# Shaping a minibinder against a zinc-finger protein

The starting design was a helical minibinder of 74 residues, set against a zinc-finger-containing protein from Pseudomonadota. Nothing was measured: every structure and every effect on binding was a model's prediction.

Target sequence: MSKLQTNSQAVPPPNQFWNGTTAICAYCRAPAKLTDFGGERYPYRKDFGLLWVCPRCPDTFVGCHPNTVLPLGRTANKELREAKKAAHEAFDPLWRGKIAIEGCRPHKARKLGYTWLAGRLGIHVDQCHIGWFDIDQCQRVVDVCTPYLRKVA

Starting binder: SEEEERQRRKLEELIEEYRRKIREAGYTEEEIEDFIEHFRSKVRFMGLPAANAIPLARSIFDGILKNGDFGPNQ

Computed backbone of the complex, before any changes:
Amino acid sequence: MSKLQTNSQAVPPPNQFWNGTTAICAYCRAPAKLTDFGGERYPYRKDFGLLWVCPRCPDTFVGCHPNTVLPLGRTANKELREAKKAAHEAFDPLWRGKIAIEGCRPHKARKLGYTWLAGRLGIHVDQCHIGWFDIDQCQRVVDVCTPYLRKVA
Amino acid sequence: SEEEERQRRKLEELIEEYRRKIREAGYTEEEIEDFIEHFRSKVRFMGLPAANAIPLARSIFDGILKNGDFGPNQ
């Protein structure tokens, strides 16, 4: 598996959706607004914690890492959120299955899974975060993972 | 800068504190290094200055100590 690592990757491109203090909307490039439950444009009726919400694009947001203001990914509209969900539904069972079959620790299984996925996608492992993917990348995750899910017709 | 250097020293001290706690929780040295590398990979990807990396370190390492995994990672 490690021999498929893309050692020729020169420099990963900079993260275009974080400017050092603020999430930048992936669609309109406006600075997103860090928004607590009940705040303007907060998208949920339940408290899911702090969200980065685009002030311009409808229904466009992303959550934060626990107890931080750091976004989990790029701001996402409904279409992208559904694509991220589909990507996770295709990918997560593969590395979780390794826990069940091989008994390896969850963190190891996840690390190996993302290393494999980065190789299949042709990207640096540091950039292999589904939360930061666009629609096309999410579809590629589904496409590369689906043959391994052993679906029953 | 001198403030960035101070914050980097604070971050490395924090990482050493978590290394001890994670070891006491029963993780091997290989596992501890994997957790630290996972954290550093996120810092590199986001281009985080040390001041912003400190709360991320707490978020990730507290998650490992509580749940045995990295928490939500989209």

The binder's second helix presented acidic residues to the target's Arg105, Lys108 and Lys111, and nonpolar residues to the surface around the target's Trp18 and Trp132. Its third helix lay against the target loop containing His65 and Leu70, while its tail reached the target's His88 and Arg110. Each mutant was made from, and compared with, the best design so far, called the template.

## 1. Methionine 46 to valine

With methionine 46 changed to valine, predicted association was disfavored relative to the template. Met46, in the second helix, had rested against the target's Trp18, Pro71 and Trp132. Valine kept only Trp18, suggesting that it was too short to span this patch.

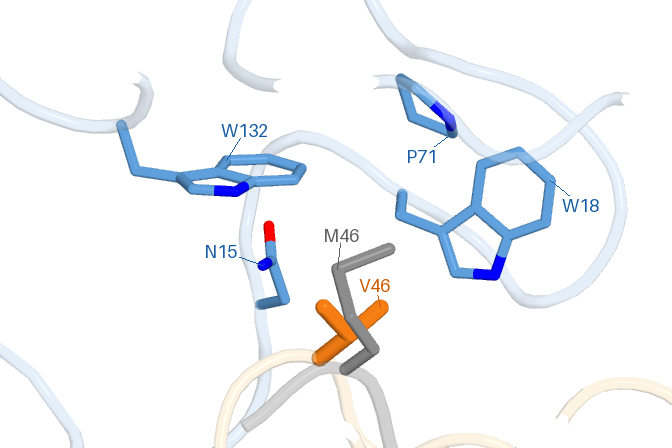
Methionine 46 (old side chain, gray) to valine (new, orange), with target Trp18, Pro71 and Trp132 (blue). Throughout, dashed lines are the polar contacts of just the one model drawn; the text counts only contacts that most of the models share.

## 2. Glutamine 74 to asparagine

Carrying the change of glutamine 74 to asparagine, the binder was expected to attach about as firmly. The terminal glutamine had touched the target's Leu72 and His88. The shorter amide found no lasting partner, so those contacts probably contributed little.

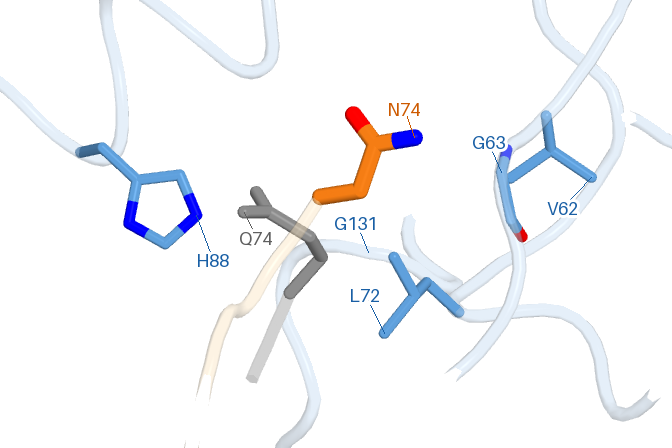
Glutamine 74 to asparagine, with target Leu72 and His88.

## 3. Glutamate 31 to tyrosine

When glutamate 31 was changed to tyrosine, binding was predicted to be poorer. From the second helix, glutamate had formed a salt bridge with the target's Arg105 and leaned on its His107. Tyrosine removed the charge, but could not be placed reliably, leaving its contacts uncertain.

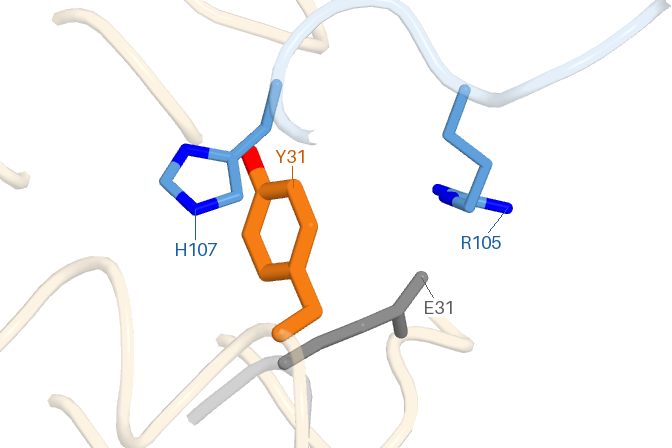
Glutamate 31 to tyrosine, with target Arg105 and His107.

## 4. Asparagine 73 to phenylalanine

Changing asparagine 73 to phenylalanine left the modelled hold much as it was. Both side chains lay against the target's Arg110, while the neighboring tail residue Pro72 lost contact with the target's Pro66. The large ring found no additional partner.

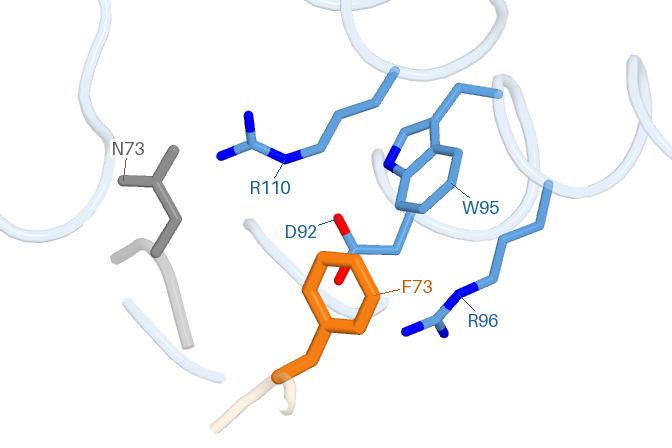
Asparagine 73 to phenylalanine, with the old binder overlaid on the new pose beside target Trp95 and Arg110.

## 5. Asparagine 73 to aspartate

Asparagine 73 to aspartate appeared beneficial to predicted binding, and this mutant became the template. Contact with the target's Arg110 gave way to a hydrogen bond with its Tyr114, plausibly because a carboxylate is a good acceptor. The binder's Glu31 also gained a hydrogen bond to the target's His107, although that had appeared in the first two mutants without improving them.

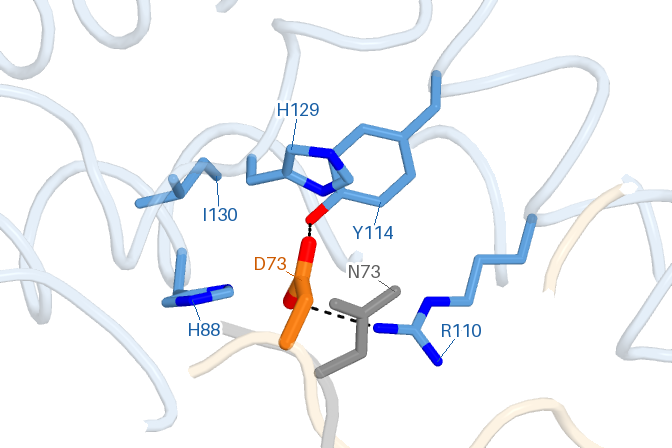
Asparagine 73 to aspartate, with target Arg110 and Tyr114.

## 6. Leucine 56 to serine

With leucine 56 changed to serine, computed association was less favorable than the template's. Leucine, in the third helix, had covered the target's His65 and Leu70. Serine only grazed the target's Thr68 and Leu70, presumably giving up useful nonpolar surface. The binder's Phe70 also parted from the target's Arg110.

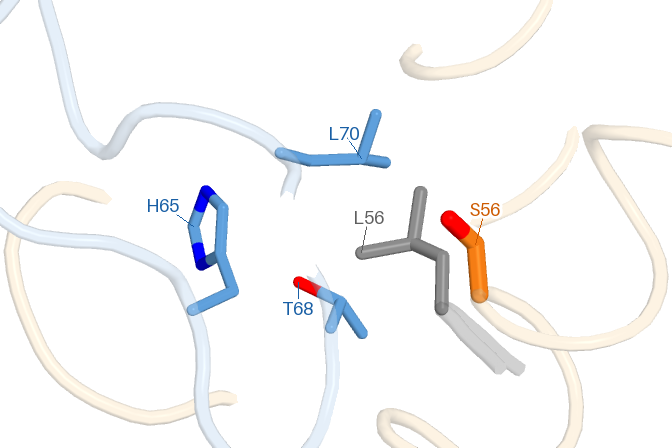
Leucine 56 to serine, with target His65, Thr68 and Leu70.

## 7. Phenylalanine 35 to arginine

Carrying phenylalanine 35 to arginine, the binder was predicted to attach less firmly. This second-helix position kept its packing against the target's His107 and added hydrogen bonds to it. However, the binder's Glu31 lost its bond to that histidine, and its Phe70 shifted from target His107 and Arg110 to Ile99 and Pro106. The rearrangement may have outweighed the new bonds.

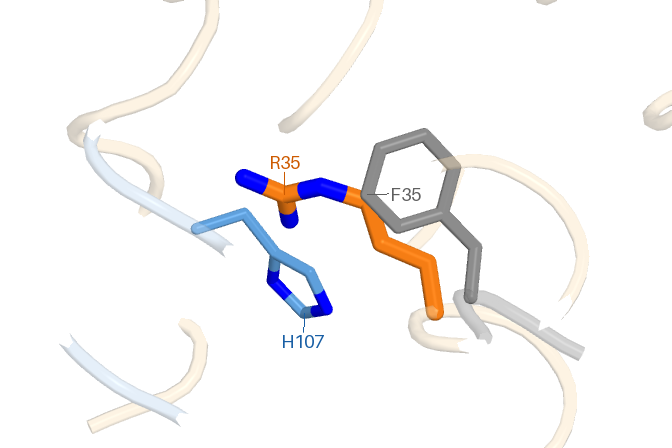
Phenylalanine 35 to arginine, with target His107.

## 8. Serine 59 to threonine

When serine 59 was changed to threonine, poorer binding was expected. Both residues hydrogen-bonded from the third helix to the backbone of the target's Pro66, and threonine also pressed against that proline. These contacts did not explain the loss.

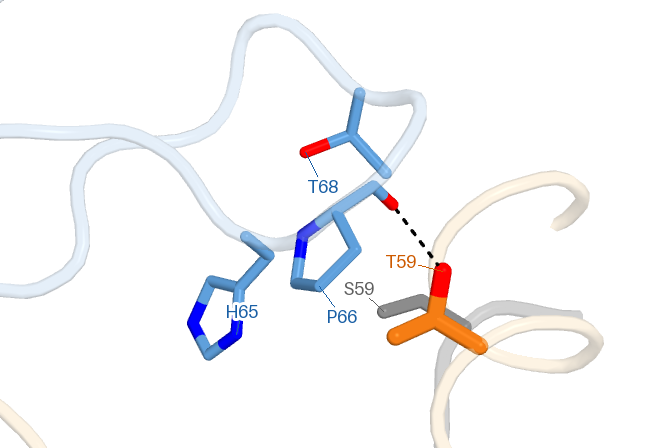
Serine 59 to threonine, with target His65, Pro66 and Thr68.

## 9. Phenylalanine 70 to tyrosine

Changing phenylalanine 70 to tyrosine tightened the predicted hold, and Tyr70 joined Asp73 in the template. In the tail, phenylalanine had touched the target's His107 and Arg110, whereas tyrosine here touched only His107. The added hydroxyl showed no new bond to account for the gain.

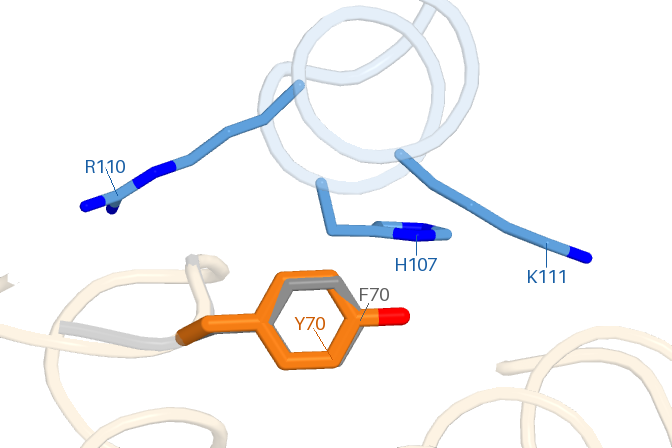
Phenylalanine 70 to tyrosine, with target His107 and Arg110.

## 10. Asparagine 52 to glutamine

Asparagine 52 to glutamine appeared helpful to modelled binding and was added to the template. Asparagine, in the third helix, had scarcely reached the target's Gly20 and Leu70. Glutamine hydrogen-bonded to the target's Trp18 and the backbone of its Gly20. One extra methylene probably brought the amide within range.

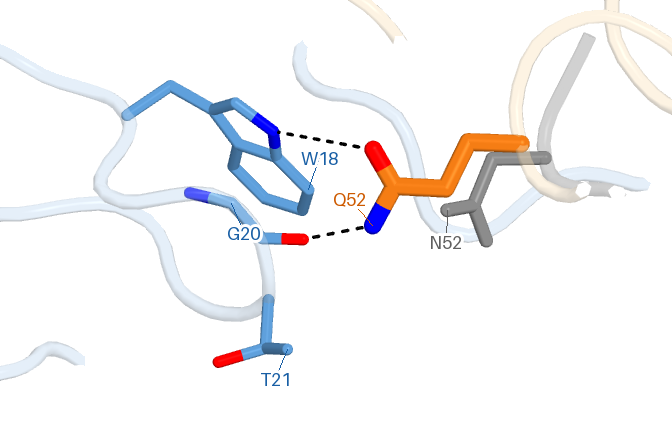
Asparagine 52 to glutamine, with target Trp18 and Gly20.

## 11. Glutamate 31 to leucine

For the binder with glutamate 31 changed to leucine, predicted association was disfavored. Leucine still touched the target's His107, but lost the hydrogen bond to it and the salt bridge to target Arg105. In the tail, Asp69 lost a salt bridge to target Arg110, and Pro72 left target Pro66. Like the tyrosine mutant at position 31, this suggested that the carboxylate mattered.

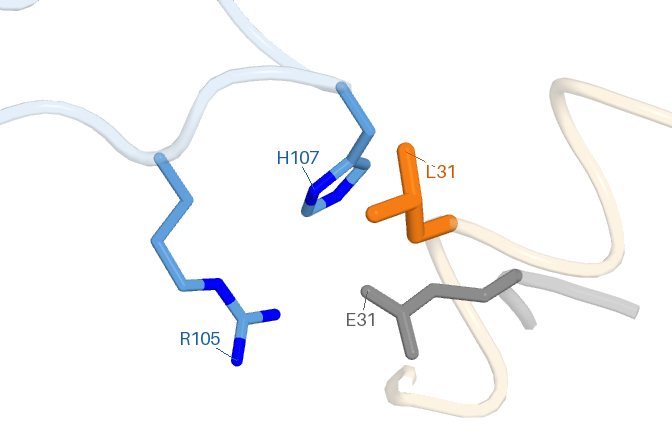
Glutamate 31 to leucine, with target Arg105 and His107.

## 12. Phenylalanine 35 to isoleucine

Carrying phenylalanine 35 to isoleucine, the binder was expected to attach with similar firmness. Isoleucine preserved the packing against the target's His107, although the binder's Glu31 lost its hydrogen bond there. Set beside the arginine result, this implied that nonpolar character mattered more than an aromatic ring.

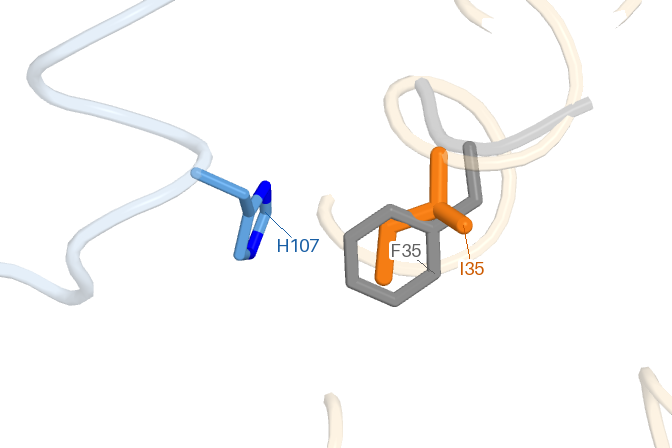
Phenylalanine 35 to isoleucine, with target His107.

## 13. Arginine 44 to tyrosine

When arginine 44 was changed to tyrosine, computed binding was poorer. This second-helix position exchanged a salt bridge with the target's Asp126 for contact with its Pro12. The ion pair was apparently worth more, even though the binder's Glu37 no longer sat near the like charge of Asp126.

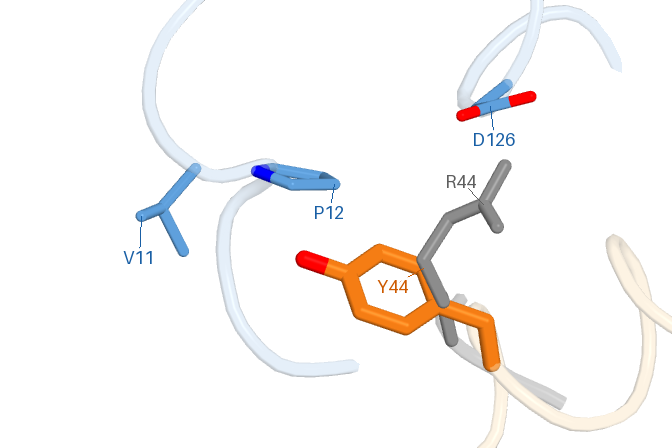
Arginine 44 to tyrosine, with target Pro12 and Asp126.

## 14. Leucine 56 to glutamate

Changing leucine 56 to glutamate left the predicted hold far looser. Glutamate kept contact with the target's Leu70 but lost its His65. Placing a charge against a nonpolar side chain, with no salt bridge to repay the loss of surrounding water, was probably costly.

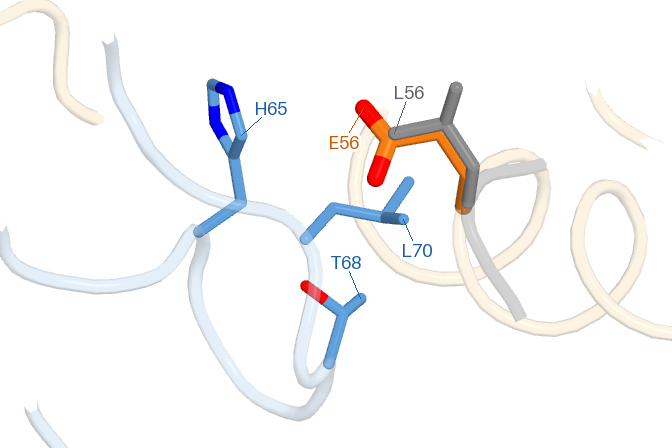
Leucine 56 to glutamate, with target His65 and Leu70.

## 15. Leucine 56 to methionine

Leucine 56 to methionine appeared detrimental to computed binding. Methionine retained both target partners, His65 and Leu70, and the binder's Gln74 gained contacts with target Arg110 and Tyr114. The contacts offered no explanation, though leucine's branched, less flexible shape may have fitted better.

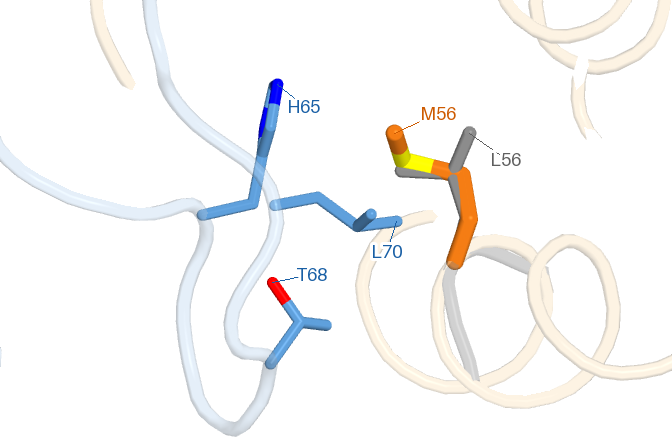
Leucine 56 to methionine, with target His65 and Leu70.

## 16. Glutamate 30 to aspartate

With glutamate 30 changed to aspartate, predicted association was on par with the template. The shorter acid lost the salt bridge from the second helix to the target's Lys108 and found no stable replacement. That ion pair therefore seemed dispensable.

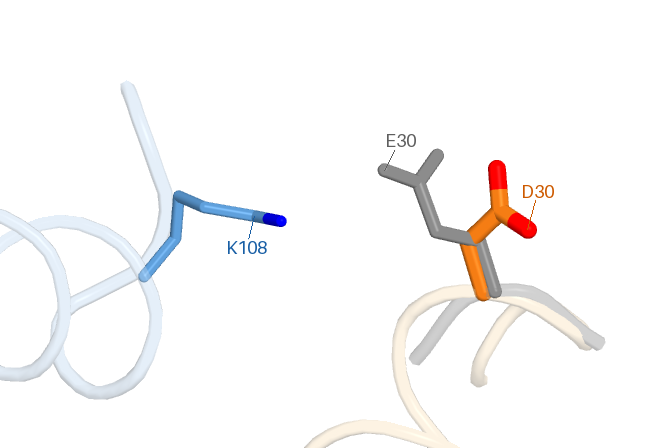
Glutamate 30 to aspartate, with target Lys108.

## 17. Tyrosine 70 to glutamate

Carrying tyrosine 70 to glutamate, the binder was predicted to attach about as firmly. In the current template, tyrosine lay against the target's His107 and Arg110, with a backbone hydrogen bond to the latter. Glutamate merely brushed both, and the binder's Asp69 lost its salt bridge to Arg110. General attraction to this basic surface may have compensated.

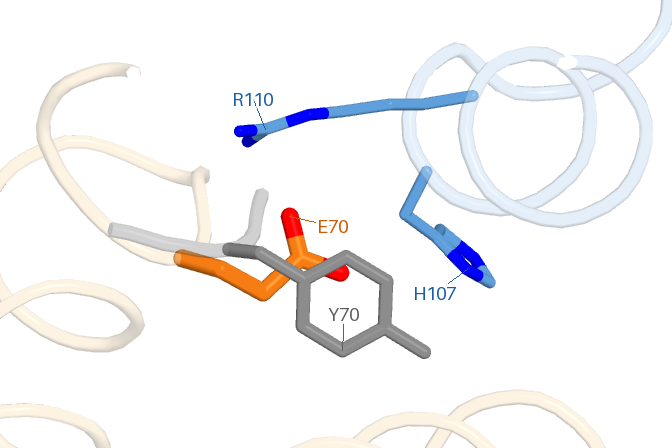
Tyrosine 70 to glutamate, with target His107 and Arg110.

## 18. Methionine 46 to valine

When methionine 46 was changed to valine in the current template, binding was expected to be far poorer. Valine again kept the target's Trp18 but lost its Pro71 and Trp132. The binder's Leu48 gained contact with Trp18, apparently a poor substitute for methionine's reach.

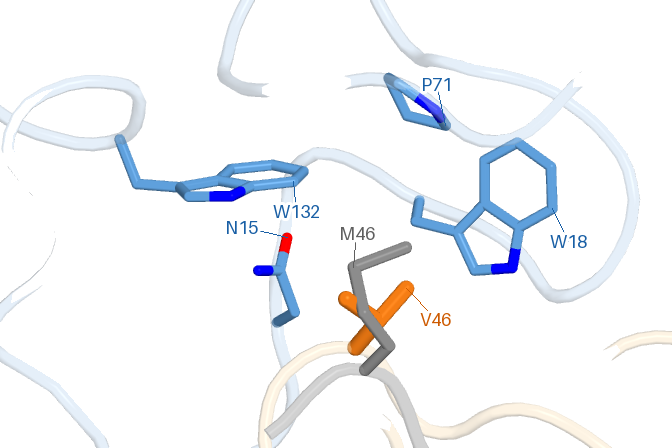
Methionine 46 to valine, with target Trp18, Pro71 and Trp132.

## The final design and what the target wants

The best design was mutant 10, which combined asparagine 73 to aspartate, phenylalanine 70 to tyrosine and asparagine 52 to glutamine. Its predicted binding was far better than the starting design's, and its interface was modelled with confidence.

Final binder: SEEEERQRRKLEELIEEYRRKIREAGYTEEEIEDFIEHFRSKVRFMGLPAAQAIPLARSIFDGILKNGDYGPDQ

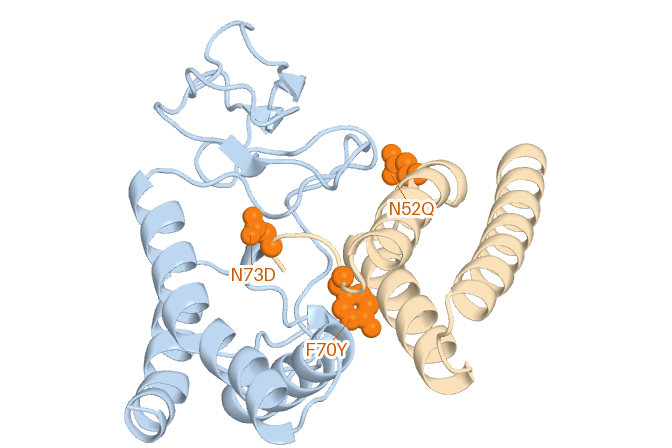
The final complex, with the target pale blue, the binder pale orange and side chains that differ from the start as orange spheres.

The predictions favored well-fitted nonpolar side chains at three binder positions: long Met46 across target Trp18, Pro71 and Trp132; Leu56 against target His65 and Leu70; and phenylalanine or isoleucine at 35 against target His107. Around these, they favored Glu31 and Arg44 opposite target Arg105 and Asp126, and hydrogen bonds from the binder's Gln52, Ser59 and Asp73. At binder position 70, tyrosine was preferred to phenylalanine, and glutamate did about as well as tyrosine. Positions 30 and 74 tolerated shortening.

The predictions argued against shortening residue 46, removing the charge at 31 or 44, and placing arginine at 35 or threonine at 59. They also disfavored every replacement tried for Leu56, most of all the negatively charged one.